# Reading a minibinder interface through its mutants

The target was an immunity protein 30 domain-containing protein from Bacillota, and the starting design was a 63-residue minibinder.

Target sequence: MFKELDNLLSAETTVDSWYDDGCVIASEILSEFSSSDWDILSNQVLSKPIEWQRKIAYCLDNKCSVHELNILISLLSTNDEELFEICIDTLRSYSSQESKNMILDNPQILQRVNDLLPTASIPVRKMLEDFLAKIRS

Starting design: GPAEEARNIYEFLQRRLYKEARLKVQAIAEEFGLTPEEKEALRQIDLAQVKAELRRIAAFLAQ

This is the structural model for those sequences.
Amino acid sequence: MFKELDNLLSAETTVDSWYDDGCVIASEILSEFSSSDWDILSNQVLSKPIEWQRKIAYCLDNKCSVHELNILISLLSTNDEELFEICIDTLRSYSSQESKNMILDNPQILQRVNDLLPTASIPVRKMLEDFLAKIRS
Amino acid sequence: GPAEEARNIYEFLQRRLYKEARLKVQAIAEEFGLTPEEKEALRQIDLAQVKAELRRIAAFLAQ
């Protein structure tokens, strides 16, 4: 299954094709991942191109599993501001106390969110504030 | 600048609208036990609505 995901995320797609079909197909592939597939993804995700990383970060709220959350946490160390925003937006789907505890175990995440608030556009700031409110609840 | 900022806002809203539609379709399909055909029909309706809304947002940001 990892090879199918890699082929999908590496392909050149239009924005419309990605949102219309690509992300749904990616979520279906992820739903079939074995433990071995998750291990391969965990080991390779940070070496993938930025567009590959942005695509998968968008889809990692399929089951909101520990496997998906660990990938998101590793991606959050990115220097790419768009990828960081996608990751935080995706994390808003995670509601369990276990997920919140795992996020809070990485305090640099909240620090970076707070650092972005003063300069974020209005829609981005509202998303970041919603994330902070959910983590605190 | 202002043109780059408008594009960044548009791209953010694009991601949000598509994700909200997908998550809504998933929730409805699960709650009501939709067949694959019913789920796909709902998804296509929601995608058309997202695209219409994005056109309105683009027009607003161009003002």

The binder presented two helices to a largely acidic surface. On helix 1, F12 lay against target P123, V124 and M127, while Q14 and Y18 rested on target Y19. Binder R15 formed salt bridges with target E82 and E85, R16 with target D89, and K19 and R22 with target D61. On helix 2, R43 paired with target D21 and K51 with target D20.

All structures and binding outcomes here were computed, and none was measured. Each mutant was built on, and compared with, the best design so far, called the reference. Mutations always refer to the binder, and target residues are labelled as such.

## 1. R16Q and R22M

R16Q with R22M came out far behind in the prediction. Both helix 1 arginines had formed salt bridges, with target D89 and D61 respectively, which neutral side chains cannot replace. The mutant could not be placed reliably, so lost charge pairing was only a plausible explanation.

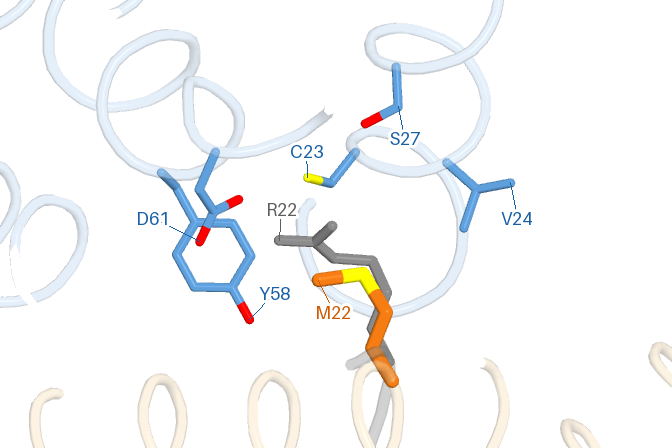
R22M near target Y58 and D61, with the old side chain gray, the new one orange and target residues blue. Each close-up shows one of several predicted models, with close polar atoms joined by dashes; the text counts only contacts that most of the models share.

## 2. R43K and K51R

Predicted affinity was lower with R43K and K51R on helix 2. Both positions kept their salt bridges, and K43 still hydrogen-bonded to the backbone of target D20, but it lost arginine's packing against target V24. That loss may have outweighed new contacts from binder Y18 and L47, although neither mutation was tested alone.

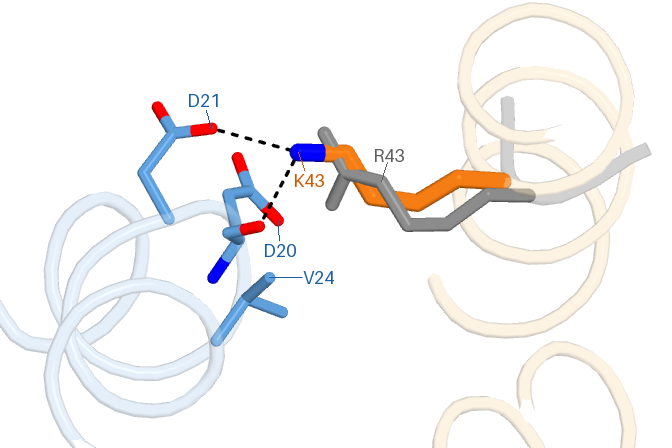
R43K with target D20, D21 and V24.

## 3. Q26R and L42R

The Q26R and L42R mutant scored above the reference and replaced it. On helix 1, Q26 had only grazed target N62, whereas the longer, positive arginine reached target D61 with a salt bridge and a hydrogen bond to its backbone. Binder L47 also settled against target D20. Position 42 on helix 2 made no lasting contact either way, leaving R26 the likelier, though unproven, contributor.

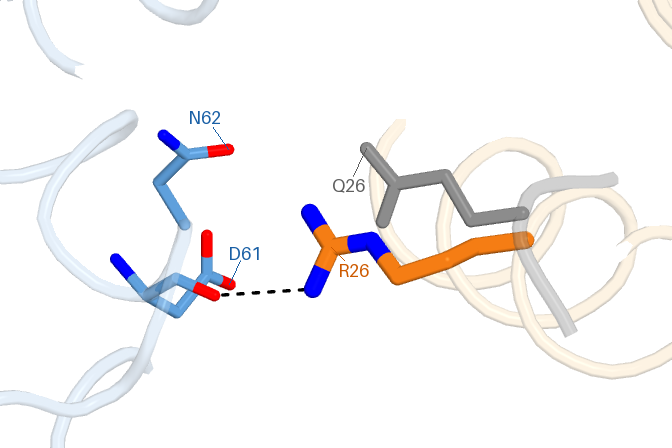
Q26R with target D61 and N62.

## 4. F12V and R43N

Together, F12V and R43N were predicted to destabilize the complex. Valine still met target P123 and V124 but fell short of target M127. Asparagine gave up arginine's bonds to target D20 and D21 and merely brushed target V24. Both replacements were probably too short for their sites, and asparagine also lacked the charge.

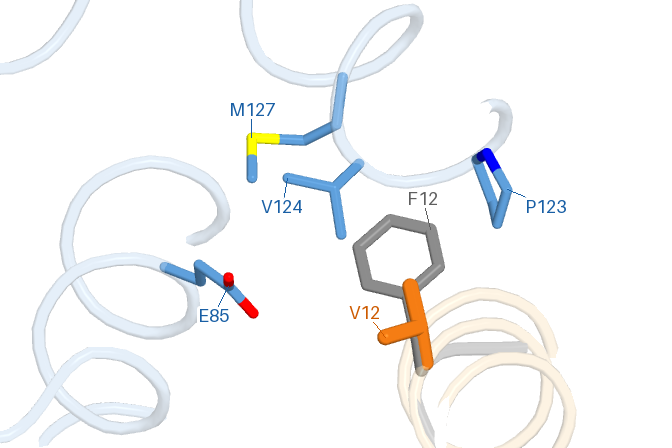
F12V with target P123, V124 and M127.

## 5. F12Y, R15A and L47T

Combining F12Y, R15A and L47T lowered predicted affinity sharply, and no dependable binding arrangement emerged. Alanine could reproduce neither R15's salt bridges with target E82 and E85 nor its reach to target Y19 and I86. That seemed the most serious loss, but the mutant also altered the ring on the hydrophobic patch and the leucine against target D20.

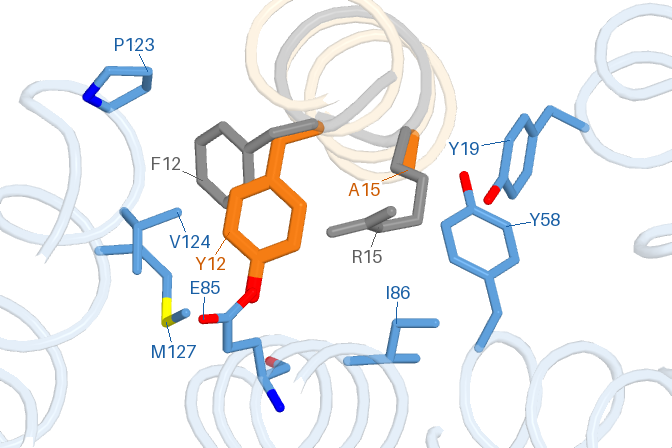
F12Y and R15A with target Y19, E85, I86, P123, V124 and M127.

## 6. L13F, Y18E and K19R

L13F, Y18E and K19R, all on helix 1, scored far below the reference, with the binder's position uncertain. L13 had scarcely met target P123, while K19 had been held among target Y58, D61 and T90. Y18E exchanged a ring resting on target Y19 for a negative charge near an acidic surface, making repulsion one possible cause.

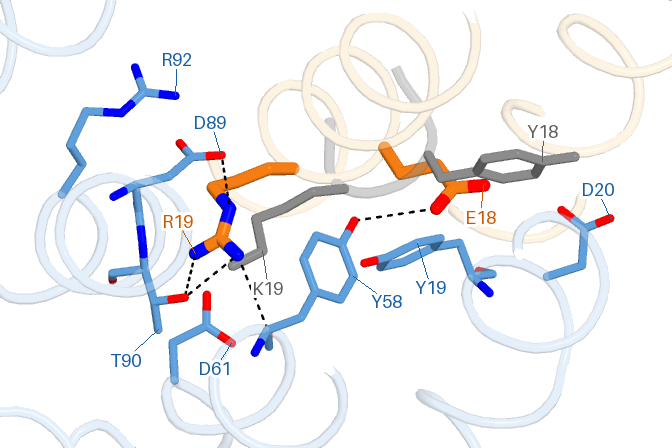
K19R and Y18E with target Y19, D20, Y58, D61 and T90.

## 7. R15K and L47K

With R15K and L47K, the design came out behind in the prediction. K15 kept the salt bridge to target E82 but lost that to target E85, while K47 gained bridges to target D20 and D21. Arginine's broad charged group may have suited position 15 better, but with contacts also gained elsewhere, the structure offered no clear explanation.

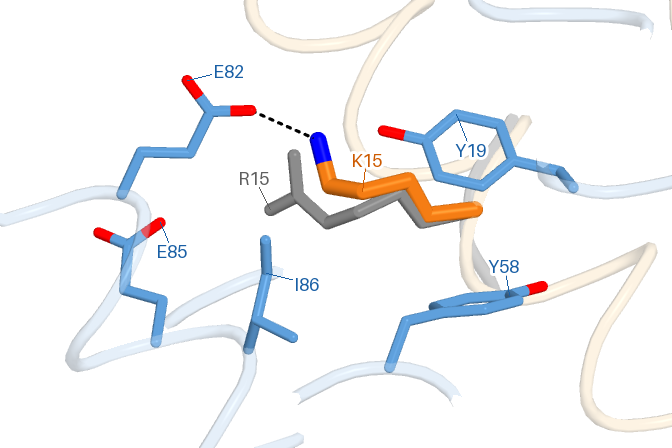
R15K with target Y19, Y58, E82, E85 and I86.

## 8. Q14Y, L23M and R43K

Predicted affinity was much lower for Q14Y, L23M and R43K, and the modelled complex was too uncertain to interpret. Q14 had lain against target Y19, where a bulky ring might not have fitted, and L23 had only skimmed target D61 and S93. R43K may again have cost packing against target V24.

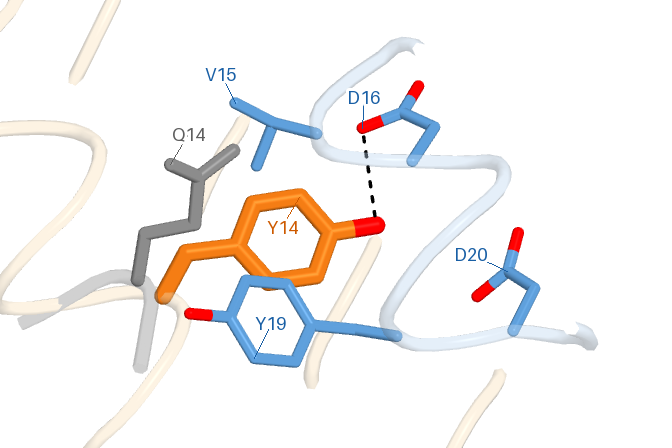
Q14Y with target V15, D16, Y19 and D20.

## 9. E5R and E11K

The helix 1 charge reversals E5R and E11K were predicted to stabilize the complex, and both entered the reference. E11 had sat close to the like-charged target E82, and lysine turned that repulsion into a salt bridge. This plausibly outweighed K11's proximity to target R54 and the loss of binder R26's salt bridge. Position 5 had no stable contact, though R5 may have helped through overall charge.

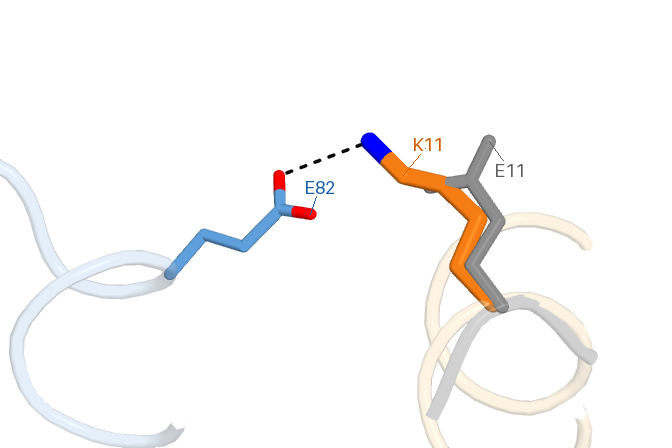
E11K with target E82.

## 10. P2S, N8R and K19R

The mutant carrying P2S, N8R and K19R fell far behind in the prediction and had no trustworthy placement. Neither P2 nor N8 had engaged the target, whereas K19 had bonded to target Y58, D61 and T90. A larger side chain could have disturbed that site, but the contacts could not establish which mutation was responsible.

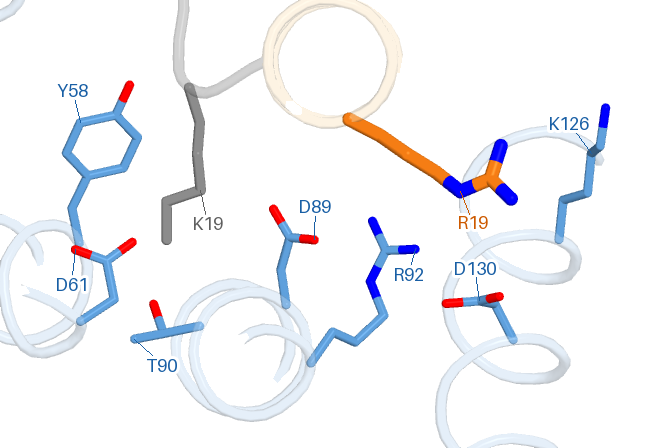
K19R, with the mutant laid onto the earlier design's pose, near target Y58, D61, D89 and T90.

## 11. R26Q, R43K and K51R

R26Q, R43K and K51R together scored below the reference. Returning to glutamine removed R26's hydrogen bonds to the backbone of target D61 and N62, and nearby binder R22 lost its bonds to target Y58 and D61. As in mutant 2, the helix 2 swaps preserved their salt bridges but gave up target V24, so either helix could have contributed.

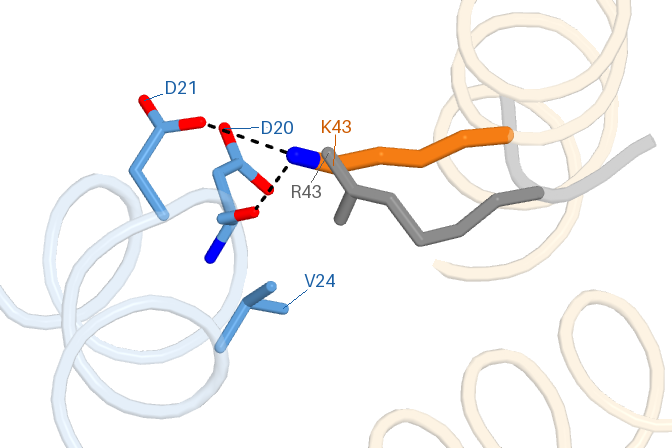
R43K beside target D20, D21 and V24.

## 12. D46Y and E53A

D46Y and E53A left predicted affinity about the same and were not kept. Neither helix 2 position held a contact before or after. Removing negative charge away from the interface was apparently not enough, even against an acidic target.

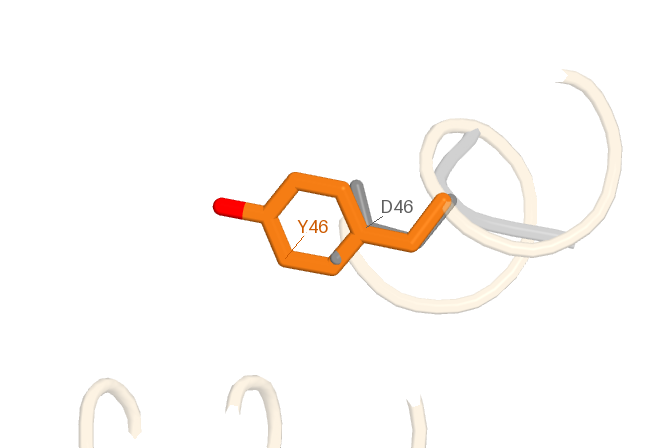
D46Y, with no target residue close enough to be drawn.

## 13. R15M, Y18L and L23A

R15M, Y18L and L23A were predicted to destabilize the complex greatly, leaving no reliable structure. Methionine could not maintain R15's salt bridges, and leucine lacked the hydroxyl for Y18's hydrogen bond to target D16. L23 had been peripheral. As in mutant 5, a steep drop accompanied loss of charge at position 15, a suggestive pattern despite the other mutations.

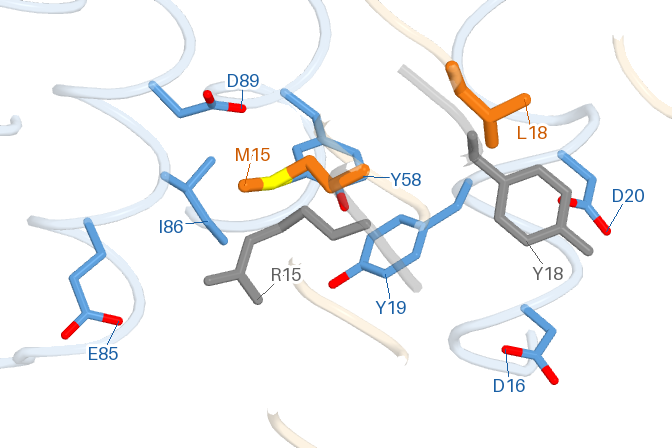
R15M and Y18L with target D16, Y19, Y58, E85 and I86.

## 14. T35S and A48V

The T35S and A48V mutant scored about level with the reference, which stayed in place. Position 35 in the loop and position 48 on helix 2 made no persistent contact in either form. Binder R15 and Y18 lost hydrogen bonds to target Y58 and D16 respectively, suggesting that those bonds mattered little.

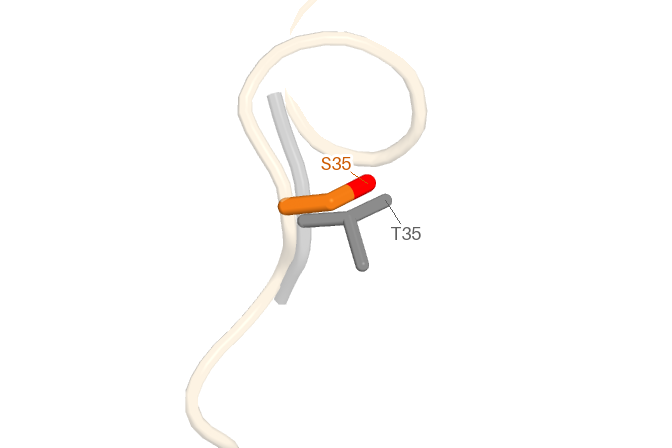
T35S, with no target residue near enough to show.

## 15. Q14R and K19R

Predicted affinity was essentially unchanged by Q14R and K19R, so neither was carried forward. R14 added packing against target V15, and R19 kept lysine's partners while adding a salt bridge to target D89. Contacts lost at binder R15, Y18 and L47 may have offset these gains. Arginine could therefore fit at position 19, and its size alone did not explain mutants 6 and 10.

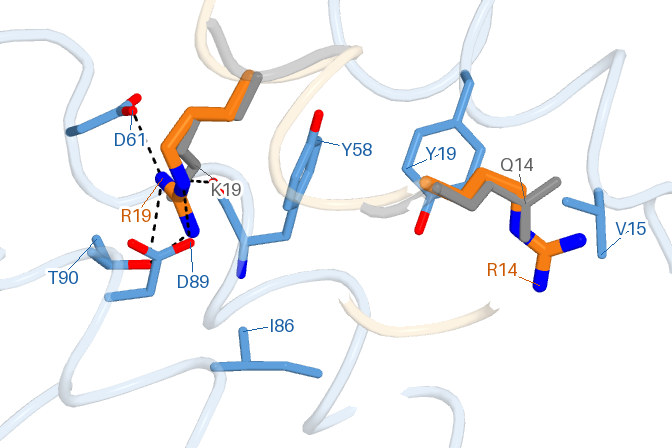
K19R and Q14R with target V15, Y19, Y58, D61 and D89.

## 16. F12Y, Y18M and R22Q

F12Y, Y18M and R22Q came out ahead in the prediction, giving a new reference. Y12 covered target P123, V124 and M127 as phenylalanine had, and M18 still lay against target Y19. Q22 gave up arginine's bonds to target Y58 and D61, while binder K19 added packing against target D61 and R15 switched from target E82 and E85 to target D89.

That rearrangement may have helped, but no single mutation could be credited. In hindsight, F12Y looked less suspect in mutant 5, and R16Q more suspect in mutant 1.

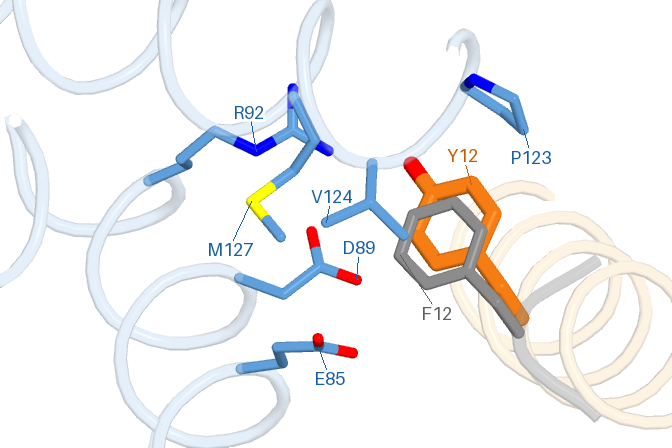
F12Y with target E85, D89, R92, P123, V124 and M127.

## The final design and what the target favored

Mutant 16 was the best overall and scored far above the start in the prediction. It carried E5R, E11K, F12Y, Y18M, R22Q, Q26R and L42R.

Final design: GPAERARNIYKYLQRRLMKEAQLKVRAIAEEFGLTPEEKEARRQIDLAQVKAELRRIAAFLAQ

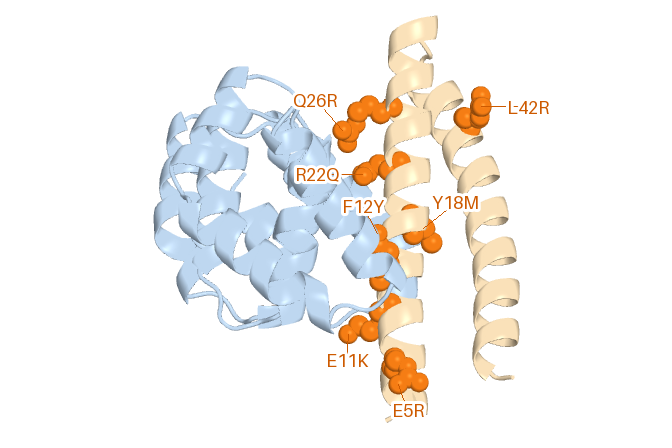
The final complex, with the target pale blue, the binder pale orange and side chains that differ from the start as orange spheres.

The predictions favored long, positive side chains placed directly opposite the target's acids. On helix 1, these were K11 facing target E82, R15 and R16 facing target D89, K19 between target Y58 and D61, and R26 at the backbone of target D61. On helix 2, R43 spanned target D20 and V24, with L47 and K51 also meeting target D20. Packing appeared to call for an aromatic ring at position 12 and a side chain such as methionine or tyrosine at position 18, whereas position 22 did not need its charge.

Since every mutation came in combination, the cautions remained inferences. The predictions argued against an acid at position 11 or 18, a small side chain at 12, a neutral one at 15 or 16, and exchanging arginine for something shorter at 15 or 43.